User: The target is a barstar (barnase inhibitor) domain-containing protein from Pectobacteriaceae.

Target sequence: MDVLFEFFLPKNINFNKFGWEEVYTEWGGQQYPQEPAVYKWNDLLLFEANKDVLSYERLLGRDVSLRDYCAYTLKSSSLFDLEQCVNKSVDVSDNAVFLFFDNFLKNVDHWVVLTLIDWDQFDEIHNVSNEKEAFFFLMESLNWNEPKGIALIKN

Starting minibinder: SERRRIELRQARYMARRYLAQARRARGGREDPEADRRDKERIFRPLQLVLDSEEDKEALREFLASQ

A model of the two together, with the target as the first chain:
């Protein structure tokens, strides 16, 4: 699946409380956090992305204020296991990306997810009511032959 | 095969975005030493998504060429 998932999450999330480990680099026998920050859980990597989110507010329209968000890019090899979800009945209950939506994001009061490819544009913007529905909407809406920009907003 | 190609392409895309952000934060001023430091800082976490040393080196060379 050739798609990047970017998330706008509230500032000051305690990732360690949710089982994420911050990735460090070693220098001179000491450990330092990565910059941009990187968090790891299972095969998920969550890369802190653009800290200036104001450009995305213009793209998402006037109804979204991202002032209190940080942006993150999600990387996971488990995304390749989901390519068959659209065309087949696939049990995703143990998939790390599904668990990101259904377990981790449920502890986040509000968020935005973007499916960005090389174009930095949105074809569709939707409001959603829960994390599981958002996951399946994205899986059903993804066209890996002609990927499109989708933004889902949970307030 | 196809998975490796996608992972490298996405890593390159993320690297370009981070480098552009770093340059913007410096006000677009020419600073080759800061640029070199930023490229290394960006490379370290991104190479974690790549499985082979060949792909990691390709990412490093891509950053150097930017």
């Amino acid at each position: 699946m050739d798609v990047l998932f970017e998330f706008f999450l509230p500032k000051n999330i305690n990732f360690n409380k949710f089982g994420w480990e911050e990735v460090y680099t070693e220098w001179g026998g000491q450990q330092y956090p990565q910059e941009p920050a990187v968090y790891k859980w299972n095969d998920l990597l969550l890369f802190e992305a653009n800290k200036d989110v104001l450009s995305y507010e213009r793209l998402l329209g006037r109804d979204v204020s991202l002032r209190d968000y940080c942006a993150y890019t999600l990387k996971s090899s488990s995304l390749f296991d989901l390519e068959q979800c659209v065309n087949k009945s696939v049990d995703v209950s143990d998939n790390a990306v599904f668990l990101f939506f259904d377990n981790f994001l449920k502890n986040v009061d509000h968020w935005v997810v973007l499916t960005l490819i090389d174009w930095d544009q949105f074809d569709e913007i939707h409001n959603v009511s829960n994390e599981k529905e958002a996951f399946f909407f994205l899986m059903e809406s993804l066209n890996w032959n002609e990927p499109k920009g989708i933004a889902l907003i949970k307030n | 095969s196809e998975r490796r190609r996608i992972e490298l392409r996405q890593a390159r895309y993320m690297a370009r975005r981070y480098l552009a952000q770093a340059r913007r934060a410096r006000g677009g001023r020419e600073d080759p030493e800061a640029d070199r430091r930023d490229k290394e800082r960006i490379f370290r976490p991104l190479q974690l998504v790549l499985d082979s040393e060949e792909d990691k080196e390709a990412l490093r060379e891509f950053l150097a060429s930017q």

All structures and outcomes here come from computation, not from laboratory measurement.

What happens with the binder mutations Q21→E/E30→D/P45→V?

Expert: Q21 rests against target N50 and P45 against target Q34 and V38, while E30 lies in a loop with no lasting contact. The mutant is predicted to bind far worse than the start, which remains the running best. The model cannot place it reliably, so there are no new contacts to explain the drop.

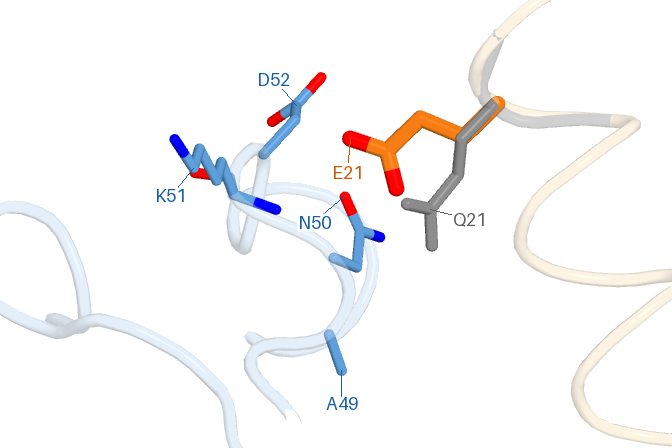
Q21→E overlaid on the earlier pose near target N50 and K51, with the old side chain gray, the new one orange and target residues blue. Only one of the repeated predictions is pictured each time, with dashes for its possible hydrogen bonds; a bond that most other predictions lack is treated as absent in the text.

User: What about I6→L/Y18→N/S52→D?

Expert: In helix 1, I6 touches target D2 and F80, and Y18 lies against target P36 and A49 while hydrogen-bonding to the E48 backbone. Loop residue S52 has no regular partner. This mutant comes out far behind in the prediction, with no dependable pose. Asparagine may be too small to replace the tyrosine's packing and reach.

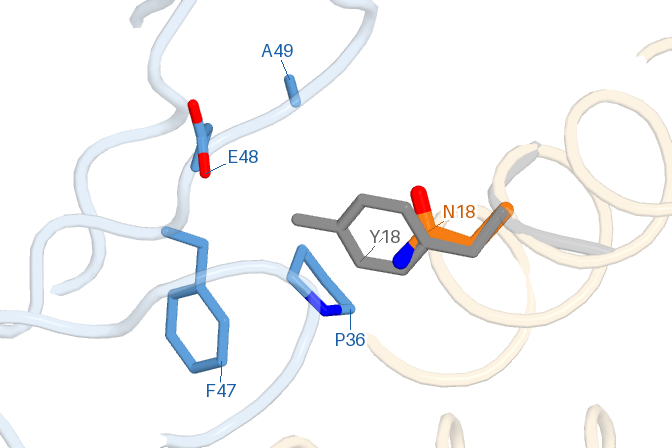
Y18→N overlaid on the earlier pose beside target P36, E48 and A49.

User: And R12→K/Q21→R/V49→M?

Expert: R12 has no stable contact, Q21 meets target N50, and V49 in helix 2 touches target F47 and K75. The mutant is a poorer predicted binder. R21 hydrogen-bonds to target N50 and the P33 backbone, and M49 meets target F47, T73 and K75. However, the binder shifts: I6 and E7 leave target F80, and R9 loses its salt bridge to target D2. Those losses may outweigh the gains.

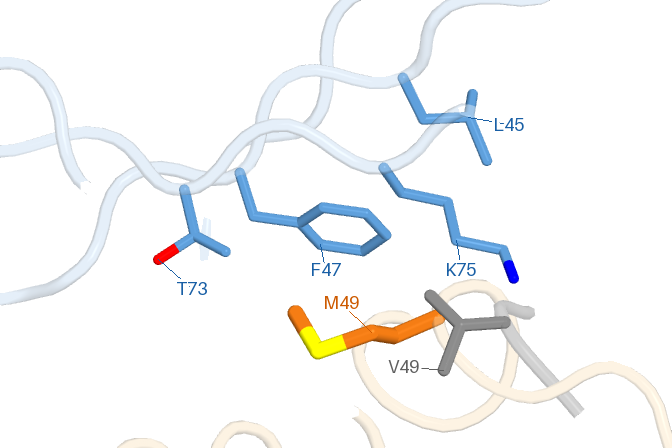
V49→M among target L45, F47, T73 and K75.

User: How does Y13→F/R17→K/V49→L fare?

Expert: Y13 leans on target L4, R17 forms a salt bridge with target E6, and V49 meets target F47 and K75. The calculation strongly disfavors the mutant and finds no clear placement. The mutations are conservative, but lysine may reproduce arginine's pairing geometry poorly.

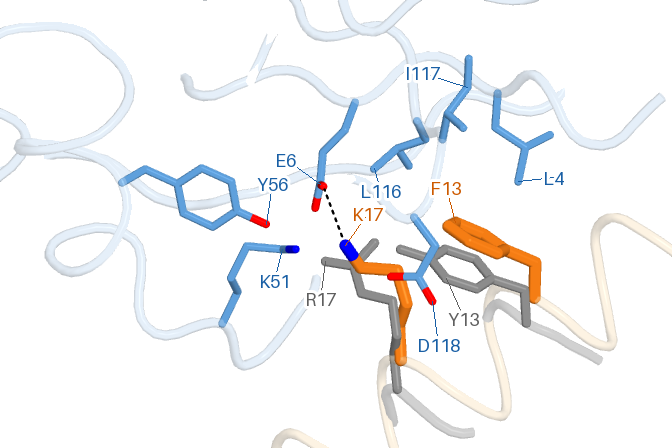
R17→K and Y13→F near target L4, E6 and I117.

User: What does Q10→K/R17→T/P45→S do?

Expert: Q10, in helix 1, touches target L4 and hydrogen-bonds to target D2, K75 and the V3 backbone. R17 pairs with target E6, and P45 contacts target Q34 and V38. By the model, this mutant is much less likely to bind, and its position is uncertain. Disrupting both the hydrogen-bond network and the salt bridge is a plausible cause.

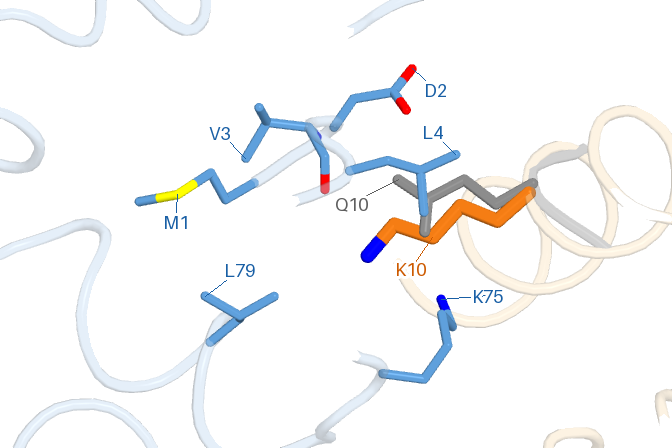
Q10→K overlaid on the earlier pose near target D2, V3, L4 and K75.

User: And R3→D/P45→I/L46→F?

Expert: R3 lies against target F80. In helix 2, P45 meets target Q34 and V38, and L46 meets target F47. Predicted binding is far worse, and no reliable complex emerges. Two bulkier neighbors might crowd helix 2, while aspartate offers an aromatic ring little to pack against.

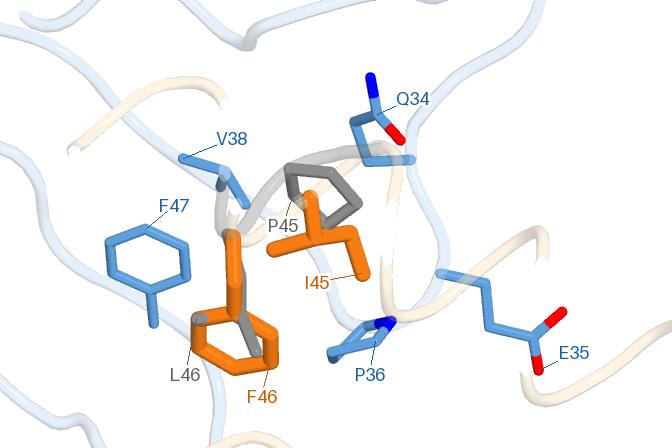
P45→I and L46→F overlaid on the earlier pose by target Q34, V38 and F47.

User: What about Y18→R/L46→V/L48→P?

Expert: Y18 contacts target P36, E48 and A49, L46 touches target F47, and L48 only grazes target V23 and L45. The mutant falls far behind in the prediction, without a settled pose. Proline could distort helix 2, compounding the loss of the tyrosine ring.

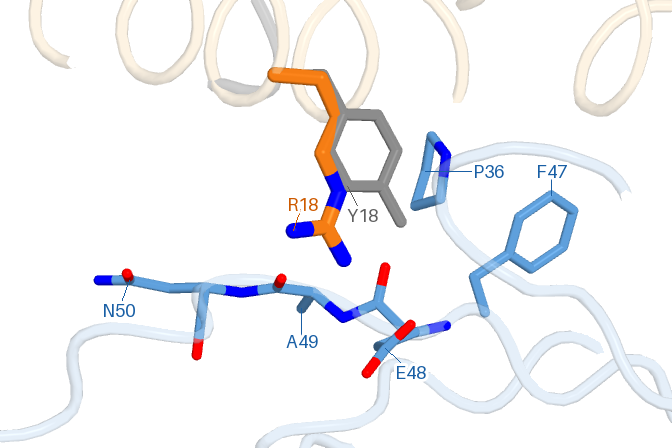
Y18→R overlaid on the earlier pose near target P36, E48 and A49.

User: How about R44→A/P45→T/L46→T?

Expert: Along helix 2, R44 brushes target T25 and Q34, P45 meets target Q34 and V38, and L46 meets target F47. This is a much poorer predicted binder, with no trustworthy placement. Two adjacent threonines may weaken the helix or leave its face too polar.

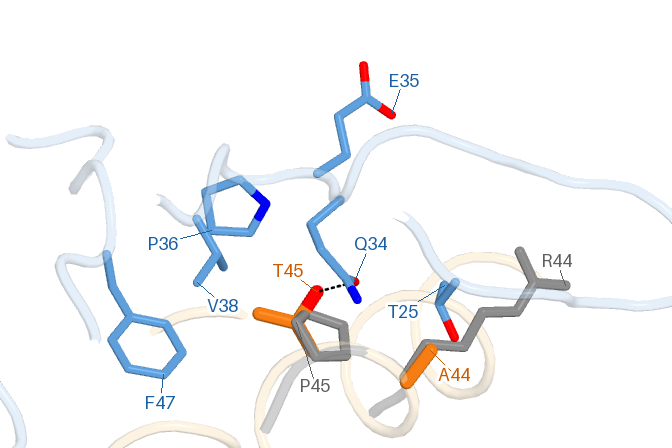
P45→T and R44→A beside target T25, Q34 and V38.

User: What comes of R3→Y/M14→Q/V49→D?

Expert: R3 touches target F80, M14 nestles among target L4, F47, T73 and K75, and V49 shares the F47 and K75 surface. The mutant is heavily disfavored by the calculation, which leaves its contacts unresolved. Burying an amide and a charge near target F47 is probably costly.

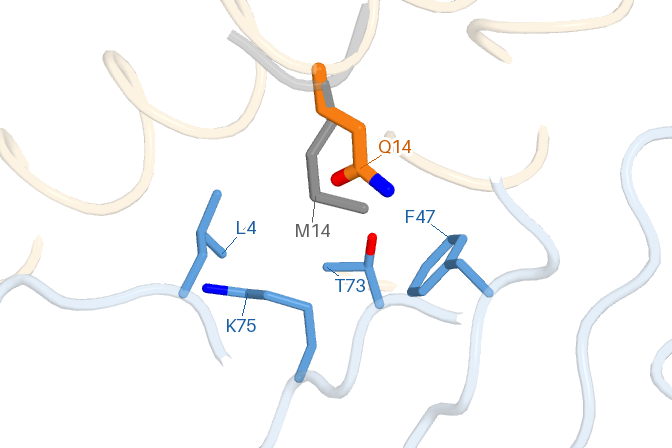
M14→Q overlaid on the earlier pose among target L4, F47, T73 and K75.

User: And R3→E/Y13→M/R41→E?

Expert: R3 contacts target F80 and Y13 target L4, while R41 in helix 2 lies along target E35 and hydrogen-bonds to its backbone. The model rates binding much less likely and gives no firm pose. Two charge reversals may cause repulsion from this acidic target, and glutamate cannot donate R41's hydrogen bond.

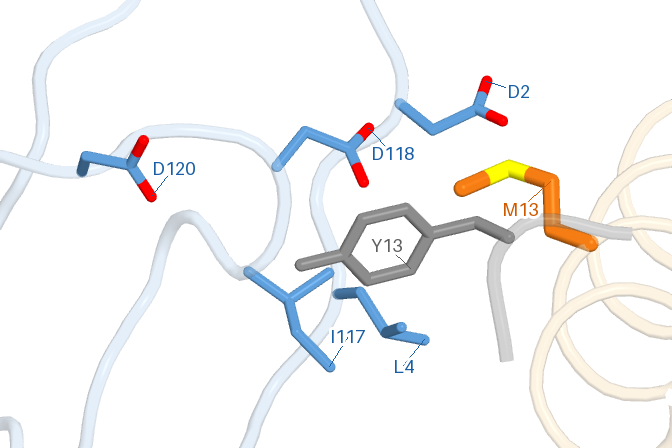
Y13→M near target L4, I117 and D118.

User: What happens with E7→K/R44→W/L46→K?

Expert: E7 forms a salt bridge with target K75 and touches target F80. R44 skims target T25 and Q34, and L46 rests on target F47. The mutant is predicted to bind far worse and cannot be placed with confidence. The added lysines may be unwelcome near target K75 and F47.

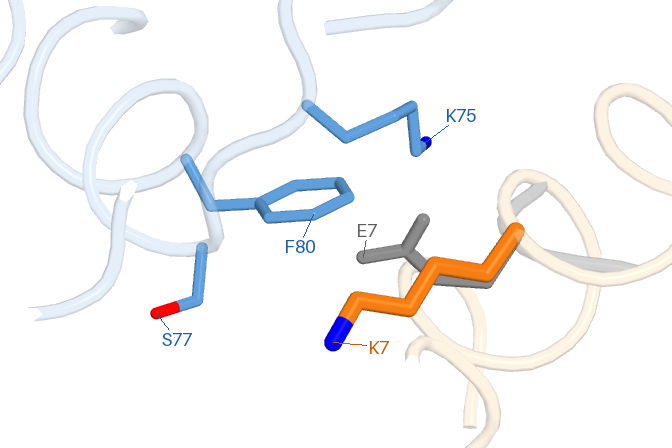
E7→K overlaid on the earlier pose beside target K75, S77 and F80.

User: How does L46→A/L48→F/V49→L do?

Expert: L46 and V49 both touch target F47, V49 also meets target K75, and L48 lightly contacts target V23 and L45. The prediction puts the mutant far behind, with no definite pose. All three positions stay nonpolar, so shape may matter here as well as hydrophobicity.

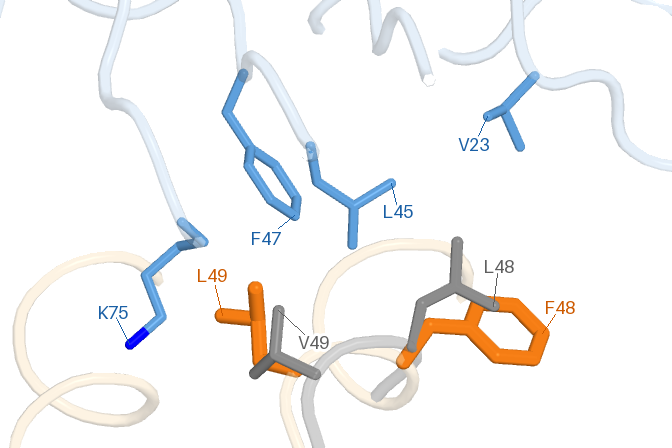
V49→L and L48→F overlaid on the earlier pose near target V23, L45 and F47.

User: And I6→L/R17→N/R41→N?

Expert: I6 meets target D2 and F80, R17 pairs with target E6, and R41 bonds to the target's E35 backbone. This is a far poorer predicted binder, and its placement is unclear. Short, neutral asparagines probably cannot maintain either arginine's interaction.

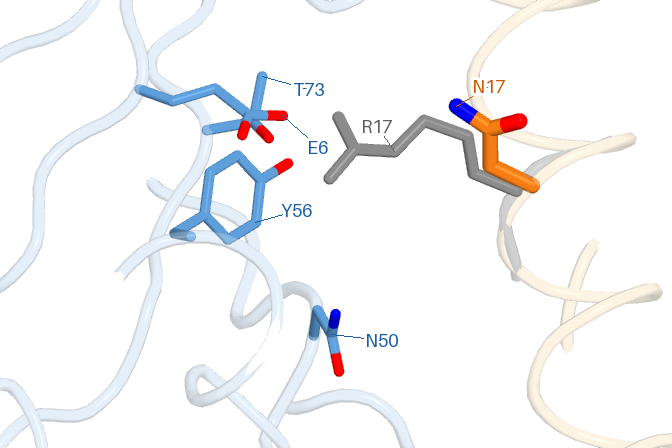
R17→N overlaid on the earlier pose near target E6, N50 and Y56.

User: What about Q21→E/P45→V/V49→M?

Expert: In the starting design, Q21 touches target N50, P45 target Q34 and V38, and V49 target F47 and K75. The mutant is predicted to bind better and becomes the running best. V45 and M49 both press on target F47, V45 also meets target Q34, and E21 just brushes target N50. Binder E7 trades target K75 and F80 for S77, and Q10 swaps its hydrogen bond to target D2 for one to the L74 backbone.

Joint packing around F47 may explain the gain. Each of these mutations also appears in an earlier, disfavored mutant, so the combination seems to matter.

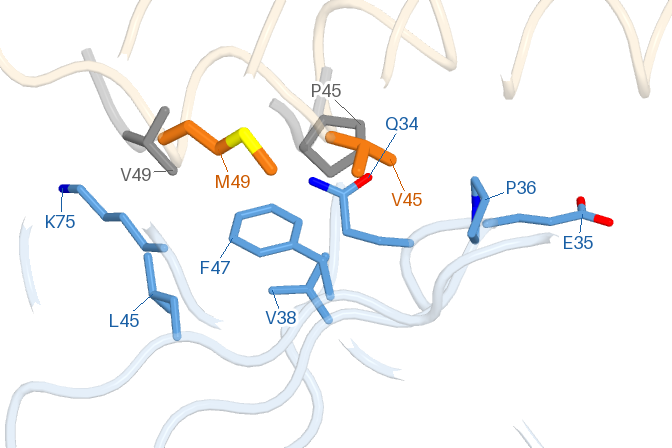
P45→V and V49→M beside target Q34, V38, F47 and K75.

User: On that background, what does S1→D/R44→I/K56→R do?

Expert: S1 at the chain's start and K56 in helix 3 have no lasting contacts, while R44's backbone hydrogen-bonds to target Q34. The calculation strongly disfavors the mutant, so the running best stands. I44 settles against target W27, and binder R41 loses its packing with target E35. Losing arginine's reach and polarity may contribute, but these small contact changes hardly explain so large a drop.

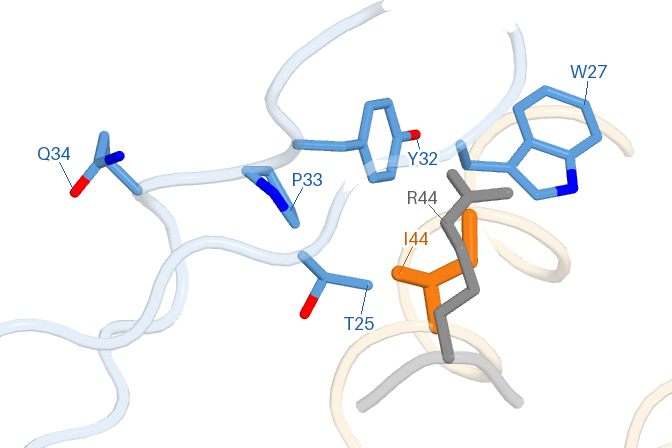
R44→I near target T25, W27 and Q34.

User: And I6→R/Y13→R/R44→E?

Expert: In the running best, I6 touches target F80, Y13 has no consistent partner, and R44's backbone bonds to target Q34. The mutant is much less likely to bind, by the model, and has no reliable pose. Arginine may suit I6's nonpolar site poorly, and glutamate adds negative charge facing an acidic target.

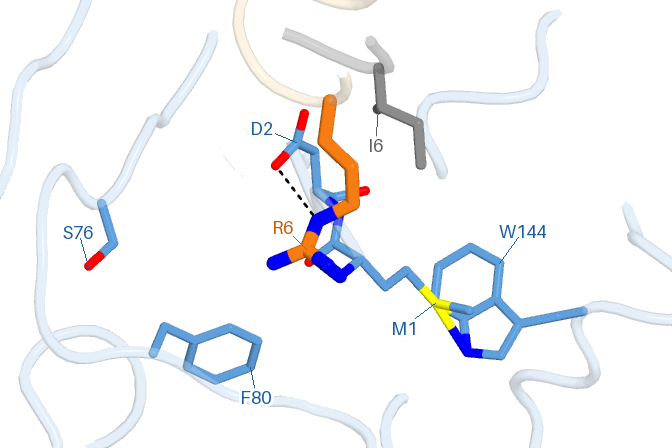
I6→R among target D2, F80 and W144.

User: How about E30→D/L46→T/E53→P?

Expert: E30 in the loop and E53 in helix 3 make no stable contacts, and L46 now only grazes target F47. The mutant comes out ahead in the prediction and becomes the running best. None of the new residues holds a target contact. Elsewhere, binder E40 gains target W27, R44 hydrogen-bonds to the target's E26 backbone, and E7 returns from target S77 to F80. The benefit looks indirect, perhaps a change in how helix 2 sits, and cannot be assigned to one mutation.

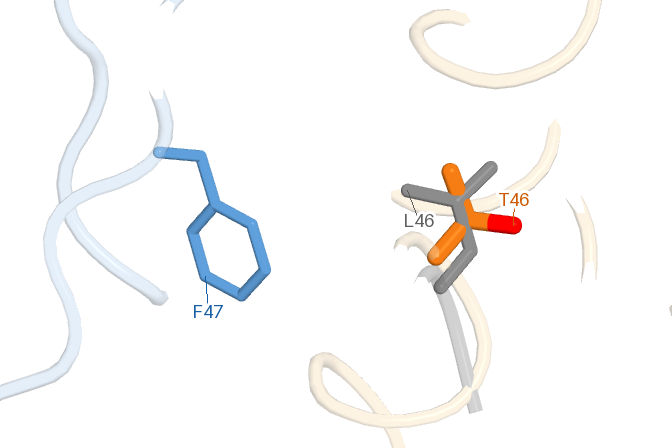
L46→T beside target F47.

User: From there, what about Y13→G/M14→R/R17→P?

Expert: Y13 now lies against target L4, I117 and D118, and M14 against target A49 and T73. R17 pairs with target E6 and touches the like-charged target K51. Predicted binding is far worse, with no convincing placement. Glycine and proline probably destabilize helix 1 while stripping away its contacts.

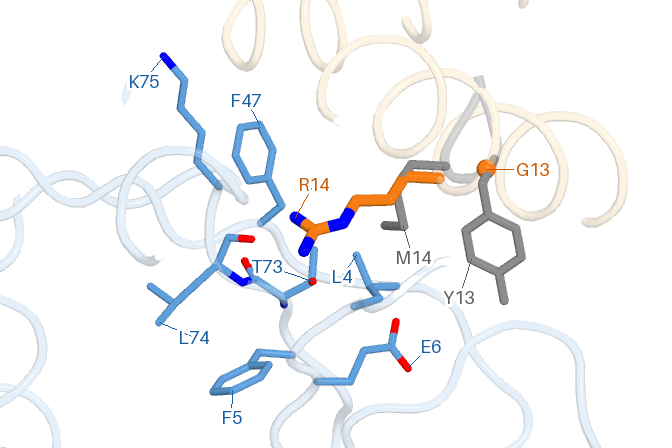
M14→R and Y13→G overlaid on the earlier pose near target L4, F47 and T73.

User: And E2→M/M14→F/E21→S?

Expert: E2 has no regular partner, M14 meets target A49 and T73, and E21 rests on target N50. The mutant is a much poorer predicted binder, and its contacts are unresolved. A rigid ring may not fit where flexible methionine does, though the other mutations could contribute.

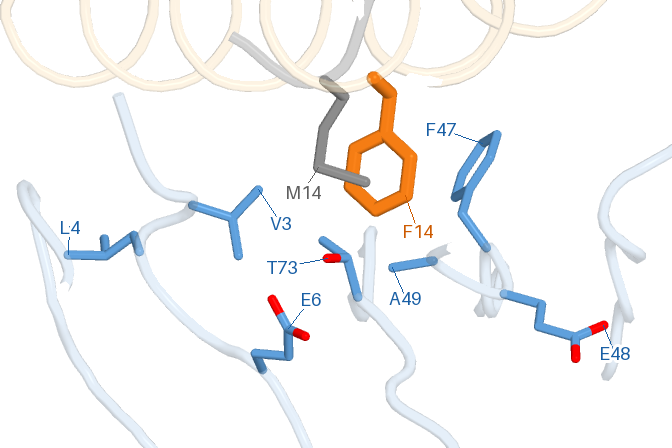
M14→F among target L4, F47, A49 and T73.

User: Which design is best overall, and what does this target want from a binder?

Expert: The best carries Q21→E/E30→D/P45→V/L46→T/V49→M/E53→P. It is predicted to bind far better than the start, with a confidently modelled interface.

Final sequence: SERRRIELRQARYMARRYLAEARRARGGRDDPEADRRDKERIFRVTQLMLDSPEDKEALREFLASQ

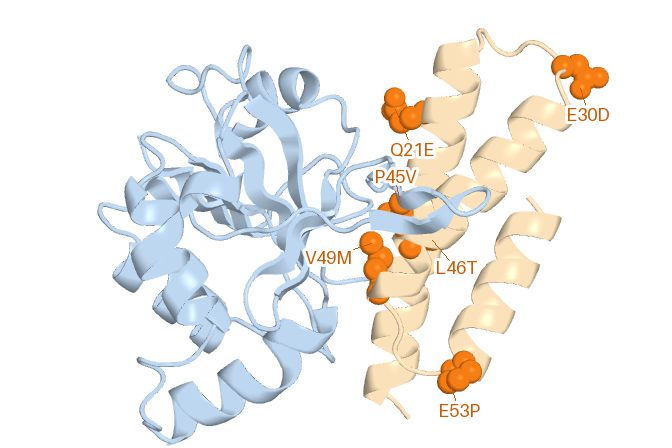
The whole final complex, with the target pale blue, the binder pale orange and side chains that differ from the start as orange spheres.

On helix 1, the predictions favor nonpolar packing from I6 on target F80 and W144, and from flexible M14 on target A49 and T73. Aromatic Y13 covers target L4 and I117, and Y18 meets target P36 and E48. Q10 supplies hydrogen bonds to target L74 and S76, while arginines R3, R9 and R17 pair with target D81, D2 and E6, respectively.

On helix 2, they favor hydrophobic V45, L48 and M49 around target F47, with long arginines at 41 and 44 reaching the target backbone at E35 and E26. Binder E40 lies against target W27, and acidic D51 in the following loop pairs with target K75. Position 46 needs no direct contact in this arrangement.

The predictions disfavor combinations that put glycine or proline in place of contacting helix residues, remove the interface arginines, replace Q10, M14 or Y18, or bring charge against target F47. Because the mutations always come in groups, these preferences are inferred rather than isolated.